User: The target is a DUF806 family protein: MNEYDVFGFLNSDEINNYMNEIRGNEIDVPQIYTGTPDQGFIQNKNAPWIRITAIPGDEVTYADDKRLIEYPRVQIDFWILNYKVEELLKLEQMIYDKMFAHGFERYYKNHNRDVDMTDLQMVQGNFEYQGFSLNED
The starting antibody Fv is: VH: QVQLVQSGAEVKKPGSSVKVSCKASGYTGKVLVVHWVRQAPGQGLEWIGYIVPYYGEAEYNQKFKDKATITADESTNTAYMELSSLRSEDTAVYYCARLKKPPDYWGQGTLVTVSS VL: DIQMTQSPSTLSASVGDRVTITCSASSSLNNVHWYQQKPGKAPKLLIYTTNKLQSGVPARFSGSGSGTEFTLTISSLQPDDFATYYCHQDNYLPLTFGQGTKVEVK

The two are predicted to dock like this:
């Protein structure tokens, strides 16, 4: 599991359509980044957008003296206008639900005002792969 | 259906203060964002700021930062706006509103009249 | 701050007229919203996200525009439509409104 796999999880019509609804503008290209967005894009009116950052680590579970399970970790951030708190909580939950469905648990979350873009909040979630899925009954 | 119910009209003398309330009823969610908007007689609409009662944090239009204090009581889903050092130019109808679209919801307005 | 300038400030019209109100923004916006207000009442949302009709709003109302120029159109003015109309932006803080356009009986 890497940031491109997580991009695939989050790049859904559900999430993209909701981000366009919050923004009040239809953008045909997903606003989900594994790096820095174009500088011309980083503006209040273009929020929300998502950033995915892989967290380095080699957490594993052994059985019969062999490596069986790795626990990759990822940070998922998004930016949103300060006053759009109801939208913030819904988007945060949608991201959580997608990650949970693919075997990730959130072990840290935080809401901070962006230092440089003071009209925005940065919403952070750190996720660790646990190897389970909601598709198991 | 969400309703925003405001406190009644106030008549105040210059130099005094007033506190307007805005209670959300029929709101079943955990988090509500309450905006304050004013309208002086015969004038347009001006945004004052907002508060999230659940967090208790308020944000202000810089124009009103020294005039208005926005607070809330999370337990009752009620927002308050206090206007200080009242002057005649503070005479206006003050609305609270939930501006998430669609739909938005507006309180009925509270007329604050400042006269000697 | 984003300045929203409406034109005209006052418009005299008759029932059945086509009415067009414009809103010019000081910076490029993704969208605007339109409100109707009658005397003694709170504003009522008509159009959101430039061109989307709020539930219960008659189809004679429409919105269009992009960038810095937006319009509200009433295709055939009805007696209930004599009111003041405001454009509104929520793309930037502080939130701002146009100064209003009063539509009154000719």
């Amino acid at each position: 599991m890497n940031e491109y796999d997580v991009f695939g999880f989050l790049n859904s019509d559900e999430i993209n359509n909701y981000m366009n609804e919050i923004r009040g503008n239809e953008i045909d290209v997903p606003q989900i980044y594994t790096g820095t967005p174009d500088q011309g894009f980083i503006q209040n009116k273009n929020a929300p957008w998502i950033r995915i950052t892989a967290i380095p680590g080699d957490e594993v579970t052994y059985a019969d003296d062999k490596r069986l399970i790795e626990y990759p970790r990822v940070q998922i951030d998004f930016w949103i206008l300060n006053y759009k708190v109801e939208e913030l909580l819904k988007l945060e939950q949608m991201i959580y639900d997608k990650m949970f469905a693919h075997g990730f648990e959130r072990y840290y979350k935080n809401h901070n005002r962006d230092v440089d873009m003071t009209d925005l909040q940065m919403v952070q979630g750190n996720f660790e792969y646990q190897g389970f899925s909601l598709n198991e009954d | 259906q969400v309703q925003l119910v405001q406190s009644g009209a106030e008549v105040k003398k210059p130099g005094s203060s007033v506190k307007v309330s805005c209670k959300a009823s029929g709101y079943t969610g955990k988090v509500l964002v309450v905006h304050w908007v004013r309208q002086a007689p015969g004038q347009g609409l001006e945004w004052i700021g907002y508060i999230v009662p659940y967090y208790g944090e308020a944000e202000y239009n810089q124009k009103f930062k020294d005039k208005a204090t926005i607070t809330a009581d999370e337990s009752t889903n009620t927002a308050y706006m206090e206007l200080s050092s009242l002057r005649s130019e503070d005479t206006a109808v003050y609305y609270c509103a939930r501006l998430k679209k669609p739909p938005d919801y507006w309180g009925q307005g509270t007329l604050v009249t400042v006269s000697s | 701050d984003i300045q929203m300038t409406q034109s005209p400030s006052t418009l005299s019209a008759s029932v059945g007229d086509r009415v067009t109100i414009t809103c010019s923004a000081s910076s490029s916006l993704n969208n605007v919203h339109w409100y109707q207000q009658k005397p003694g009442k709170a504003p009522k949302l008509l159009i959101y996200t430039t061109n989307k009709l709020q539930s219960g709003v008659p189809a004679r109302f429409s919105g269009s525009g992009s960038g810095t120029e937006f319009t509200l159109t009433i295709s055939s003015l009805q007696p209930d439509d004599f009111a003041t109309y405001y454009c509104h932006q929520d793309n930037y803080l502080p939130l701002t409104f146009g100064q209003g356009t009063k539509v009154e009986v000719k």
Where is the site?

Advisor: It centres on target Y83, in a loop, and the helix carrying V85, E86 and E87. Target G24, N44, K45, R113 and D119 extend it. Numbering is sequential along each chain, and binder residues are marked VH or VL. All structures and binding effects here are computed, and experiments would be needed to confirm them.

User: VH Y50 rests on target Y83, and VH V52 grazes V85. Does the Y50N, V52W variant hold on as well as the start?

Advisor: No, it is predicted to hold on far less well, with no reliable pose. Lost aromatic packing or crowding by tryptophan could be responsible.

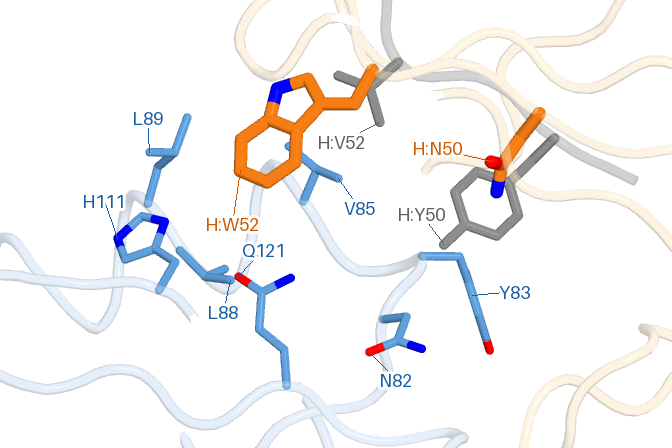
VH Y50N and V52W near target Y83 and V85, with old side chains gray, new ones orange and target residues blue. Dashes in these pictures mark polar contacts in a single prediction; the discussion ignores those that don't recur across predictions.

User: VH V33 packs against target V85. Is V33T worth it?

Advisor: Probably not; predicted binding falls sharply. The pose is uncertain, but threonine is about valine's size, so its hydroxyl may suit this hydrophobic contact poorly.

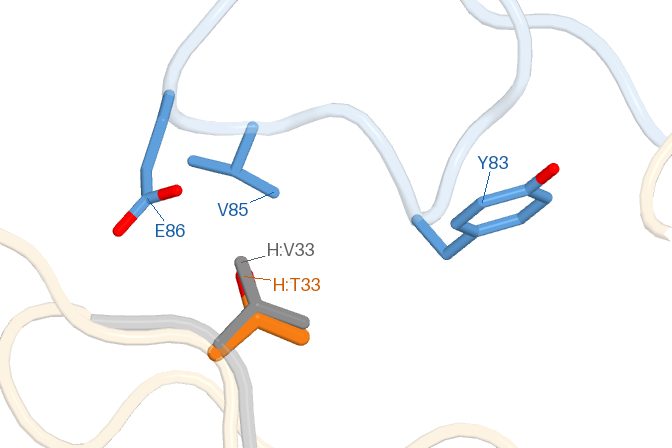
VH V33T beside target Y83, V85 and E86.

User: VH R98 forms a salt bridge with target E86, and VL T49 touches G24. Is VH R98K with VL T49V worse?

Advisor: Yes, modelled binding is worse. No dependable pose shows whether lysine's shorter reach or the missing hydroxyl matters.

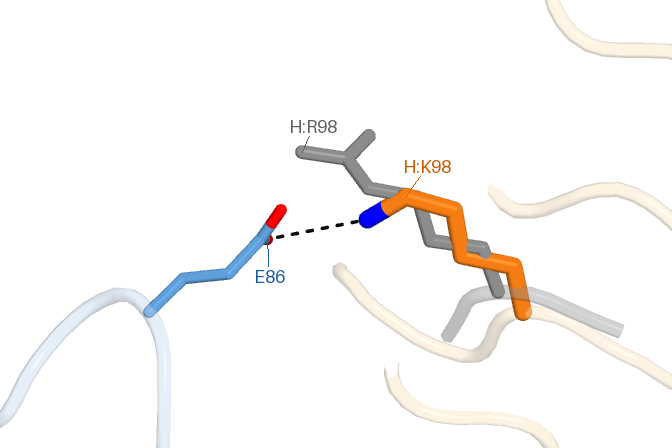
VH R98K beside target E86.

User: VH Y55 contacts target V85. VL N30 touches N25 and K45, hydrogen bonding to the latter's backbone. Do VH Y55H and VL N30H reduce affinity?

Advisor: Yes, predicted affinity drops greatly, and the pose is unresolved. The histidines may reproduce neither tyrosine's packing nor asparagine's bonding geometry.

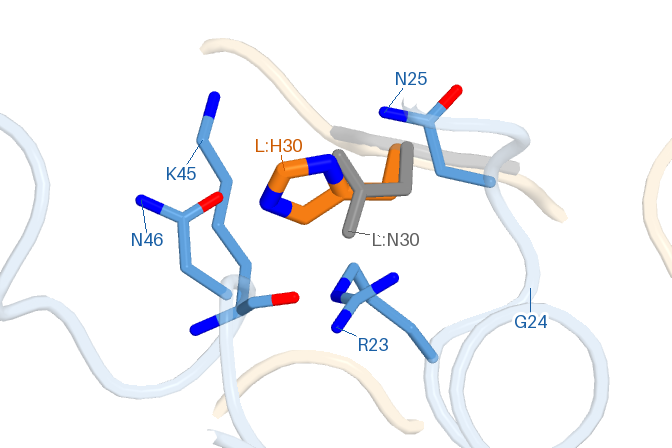
VL N30H, overlaid on the earlier pose, near target N25 and K45.

User: VH L99 has no steady target contact. Does the L99Y variant hold on as well?

Advisor: No, it is expected to hold on far less well. Without a trustworthy pose, the contacts offer no explanation. The start remains the reference, our best design so far.

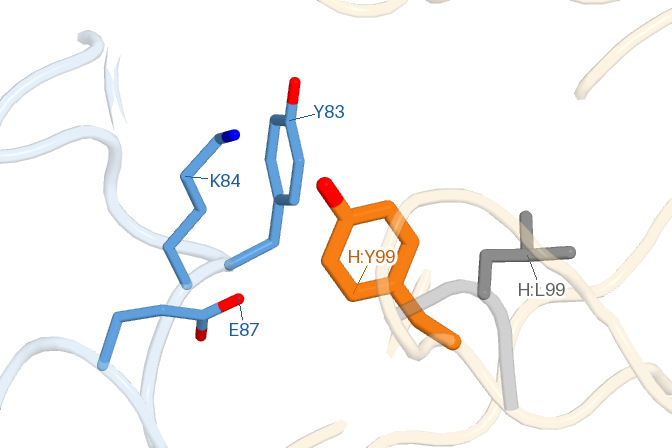
VH L99Y near target Y83, K84 and E87.

User: VL N91 only brushes target N44, K45 and L81. Is VL N91L together with VH L99Y worth it?

Advisor: Probably, yes. A gain is predicted, and both edits enter the reference. VH Y99 packs against target Y83, while VL L91 lies against N44 and K45, its backbone hydrogen bonding to N44. The VH R98 salt bridge and some packing by VL N31 and Y92 disappear. Since VH L99Y alone scores poorly, the leucine makes the difference in this pairing, perhaps by seating its loop better.

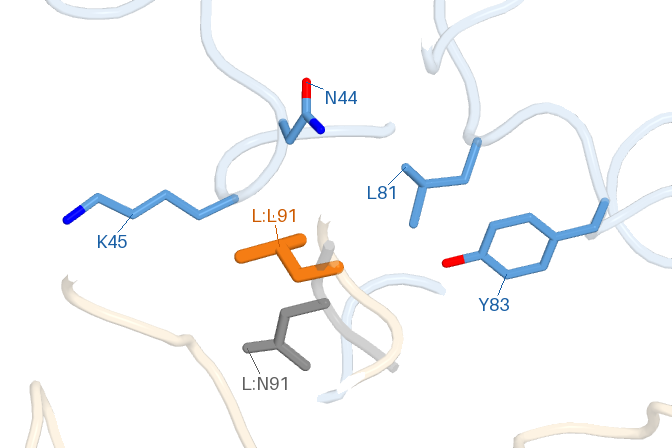
VL N91L near target N44, K45 and L81.

User: VL D90 touches target Y83 and hydrogen bonds to it through its own backbone. Is D90Y worse than the reference?

Advisor: Yes, much worse in the predictions, with no clear pose. Another large ring may not fit beside target Y83.

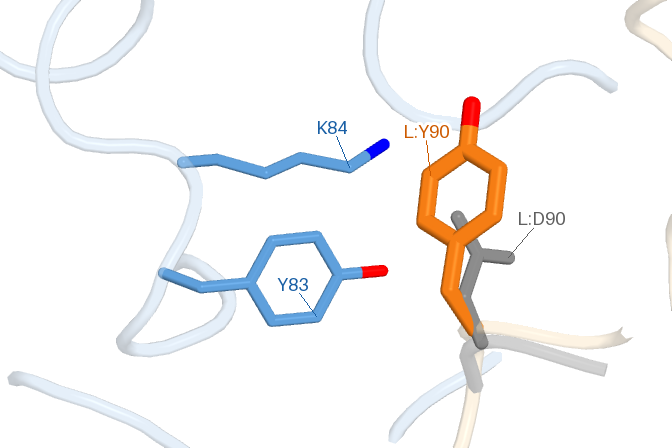
VL D90Y beside target Y83 and K84.

User: VH V31 sits against target V85. Does V31A reduce affinity?

Advisor: No, predicted affinity increases, so the edit is kept. VH A31 touches target E86 instead; the smaller side chain may let CDR-H1 settle more comfortably against the helix.

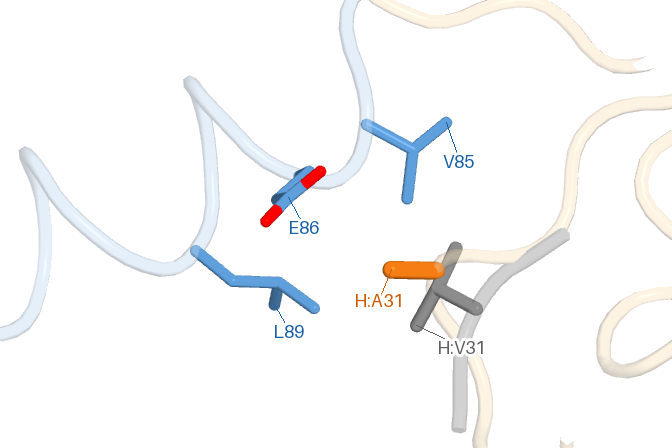
VH V31A near target V85, E86 and L89.

User: VH K30 leans on target L89. Does the K30Y variant hold on as well?

Advisor: No, its predicted hold is weaker. Tyrosine still meets target L89, VH E57 gains a salt bridge to R113, and VH Y99 gains a hydrogen bond to K84, so the contacts do not explain the decline.

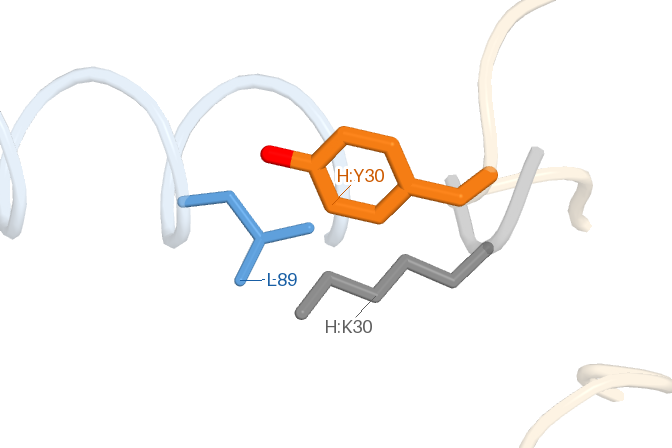
VH K30Y beside target L89.

User: VH E59 pairs with target R113, and the VL D90 backbone bonds to Y83. Is VH E59P with VL D90Y worth it?

Advisor: Probably not; a large loss is predicted, without a reliable pose. Proline removes the charge and could distort the backbone, but VL D90Y is already damaging alone, so proline's share is unknown.

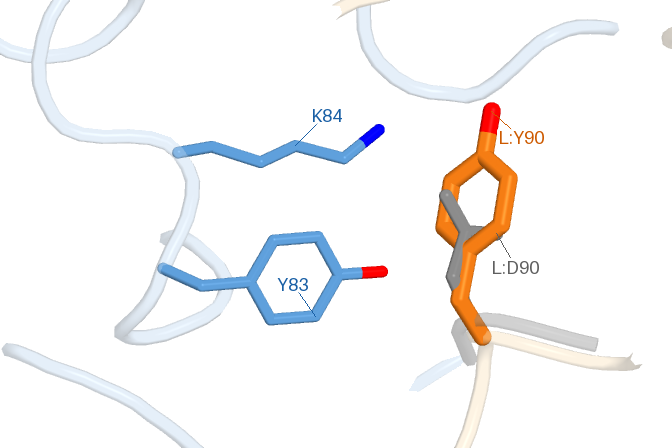
VL D90Y near target Y83 and K84.

User: VH Y55 now only skims target V85, L89 and H111, while VH K100 forms a salt bridge with E86. Is the Y55M, K100G variant worse?

Advisor: No, it is predicted to bind better and becomes the reference. VH M55 packs against target V85. VH G100 makes no steady contact, but VH R98 and K101 now pair with target E86, and K101 also touches E87. VH Y99 and VL L93 lose their packing with target Y83. Flexible methionine may fit the hydrophobic patch better, and glycine may let CDR-H3 reposition its charges; neither edit is tested alone.

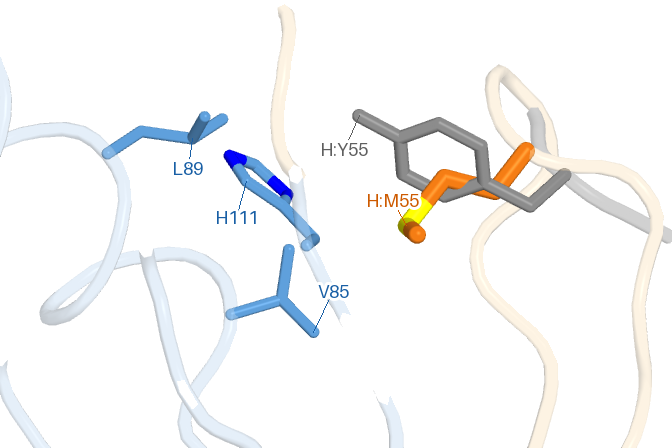
VH Y55M near target V85, L89 and H111.

User: VH Y27 grazes target E86. VH Y50 contacts Y83 and hydrogen bonds to the N82 backbone. Do Y27Q and Y50W reduce affinity?

Advisor: Yes, computed affinity decreases. VH Q27 has no steady contact, and VH W50 keeps the packing without the hydrogen bond. VH H35 leaves target Y83, and VH V52 and M55 leave V85, although VH Y54 and M55 find new contacts. The larger ring may displace its neighbours, but the two edits cannot be separated.

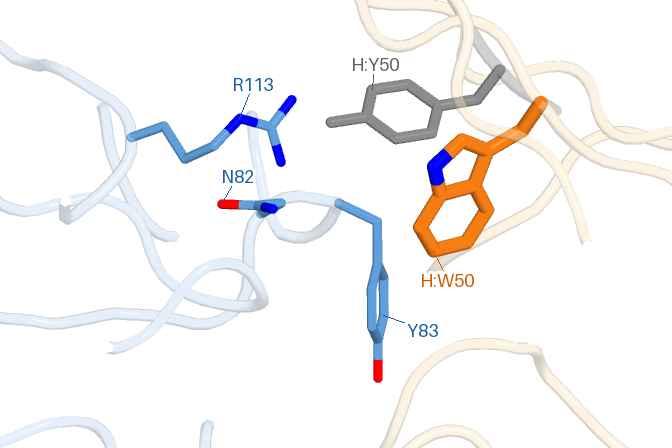
VH Y50W near target N82, Y83 and R113.

User: VL D90 now packs against target Y83 with both backbone and side-chain hydrogen bonds. Does the D90E variant hold on as well?

Advisor: No, it is modelled to hold on less well. Glutamate gains a salt bridge to target K84 but loses the side-chain bond to Y83. VL N30 and N31 bond to the target R23 backbone, with N31 releasing G24. The extra length probably disturbs a close fit.

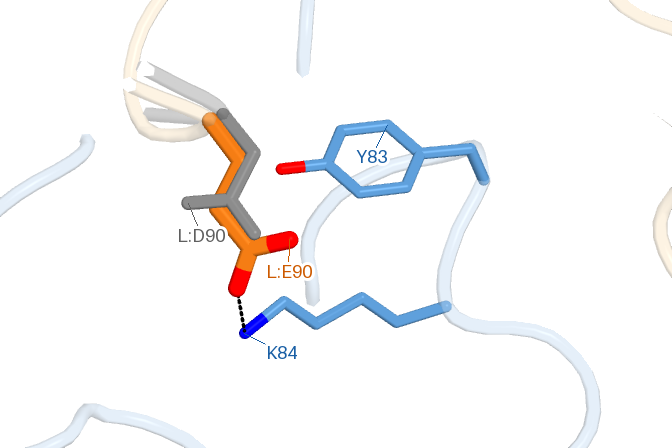
VL D90E beside target Y83 and K84.

User: VL L91 packs against target N44 and K45, and VL Y92 against N44. Is L91H with Y92S worth it?

Advisor: Probably not; predicted binding falls steeply. VL H91 retains the backbone bond to target N44 and the K45 contact, but neither new residue packs against N44. New hydrogen bonds, from VL S92 to target D119 and VH Y27 to E86, apparently cannot compensate.

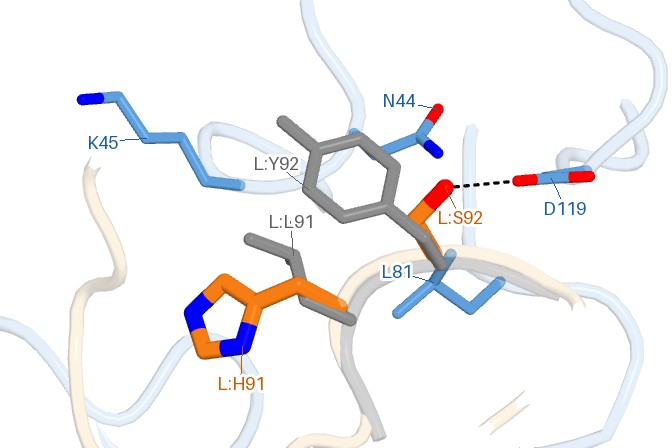
VL L91H and Y92S near target N44, K45 and D119.

User: Which design is best overall?

Advisor: The one with VH V31A, Y55M, L99Y and K100G plus VL N91L. It is predicted to bind far better than the start, with a confidently modelled interface: VH: QVQLVQSGAEVKKPGSSVKVSCKASGYTGKALVVHWVRQAPGQGLEWIGYIVPYMGEAEYNQKFKDKATITADESTNTAYMELSSLRSEDTAVYYCARYGKPPDYWGQGTLVTVSS VL: DIQMTQSPSTLSASVGDRVTITCSASSSLNNVHWYQQKPGKAPKLLIYTTNKLQSGVPARFSGSGSGTEFTLTISSLQPDDFATYYCHQDLYLPLTFGQGTKVEVK

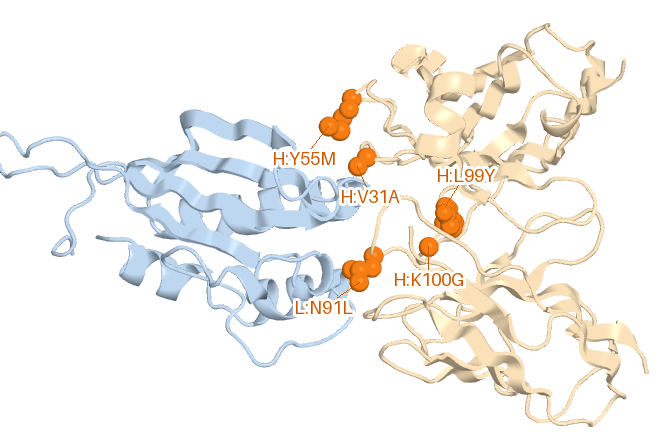
The final complex, with the target pale blue, the binder pale orange and changed side chains as orange spheres.

User: What does this target want from a binder?

Advisor: The predictions favor surrounding target Y83 with VH H35 and Y50 and VL D90 and L95. Along the helix, they favor hydrophobic VH V33, V52 and M55 against V85, and a small residue at VH 31. Positive VH R98 and K101 meet the acidic E86 and E87 patch, while negative VH E59 meets R113. VL L91 and Y92 cover target N44, and VL N30 and N31 bond to the target backbone.

They argue against longer side chains at VL 90, polar threonine at VH 33 and tyrosine at VH 30. More tentatively, since the evidence comes from paired edits, they discourage replacing VH Y50 or trading the packing around target N44 for polar contacts.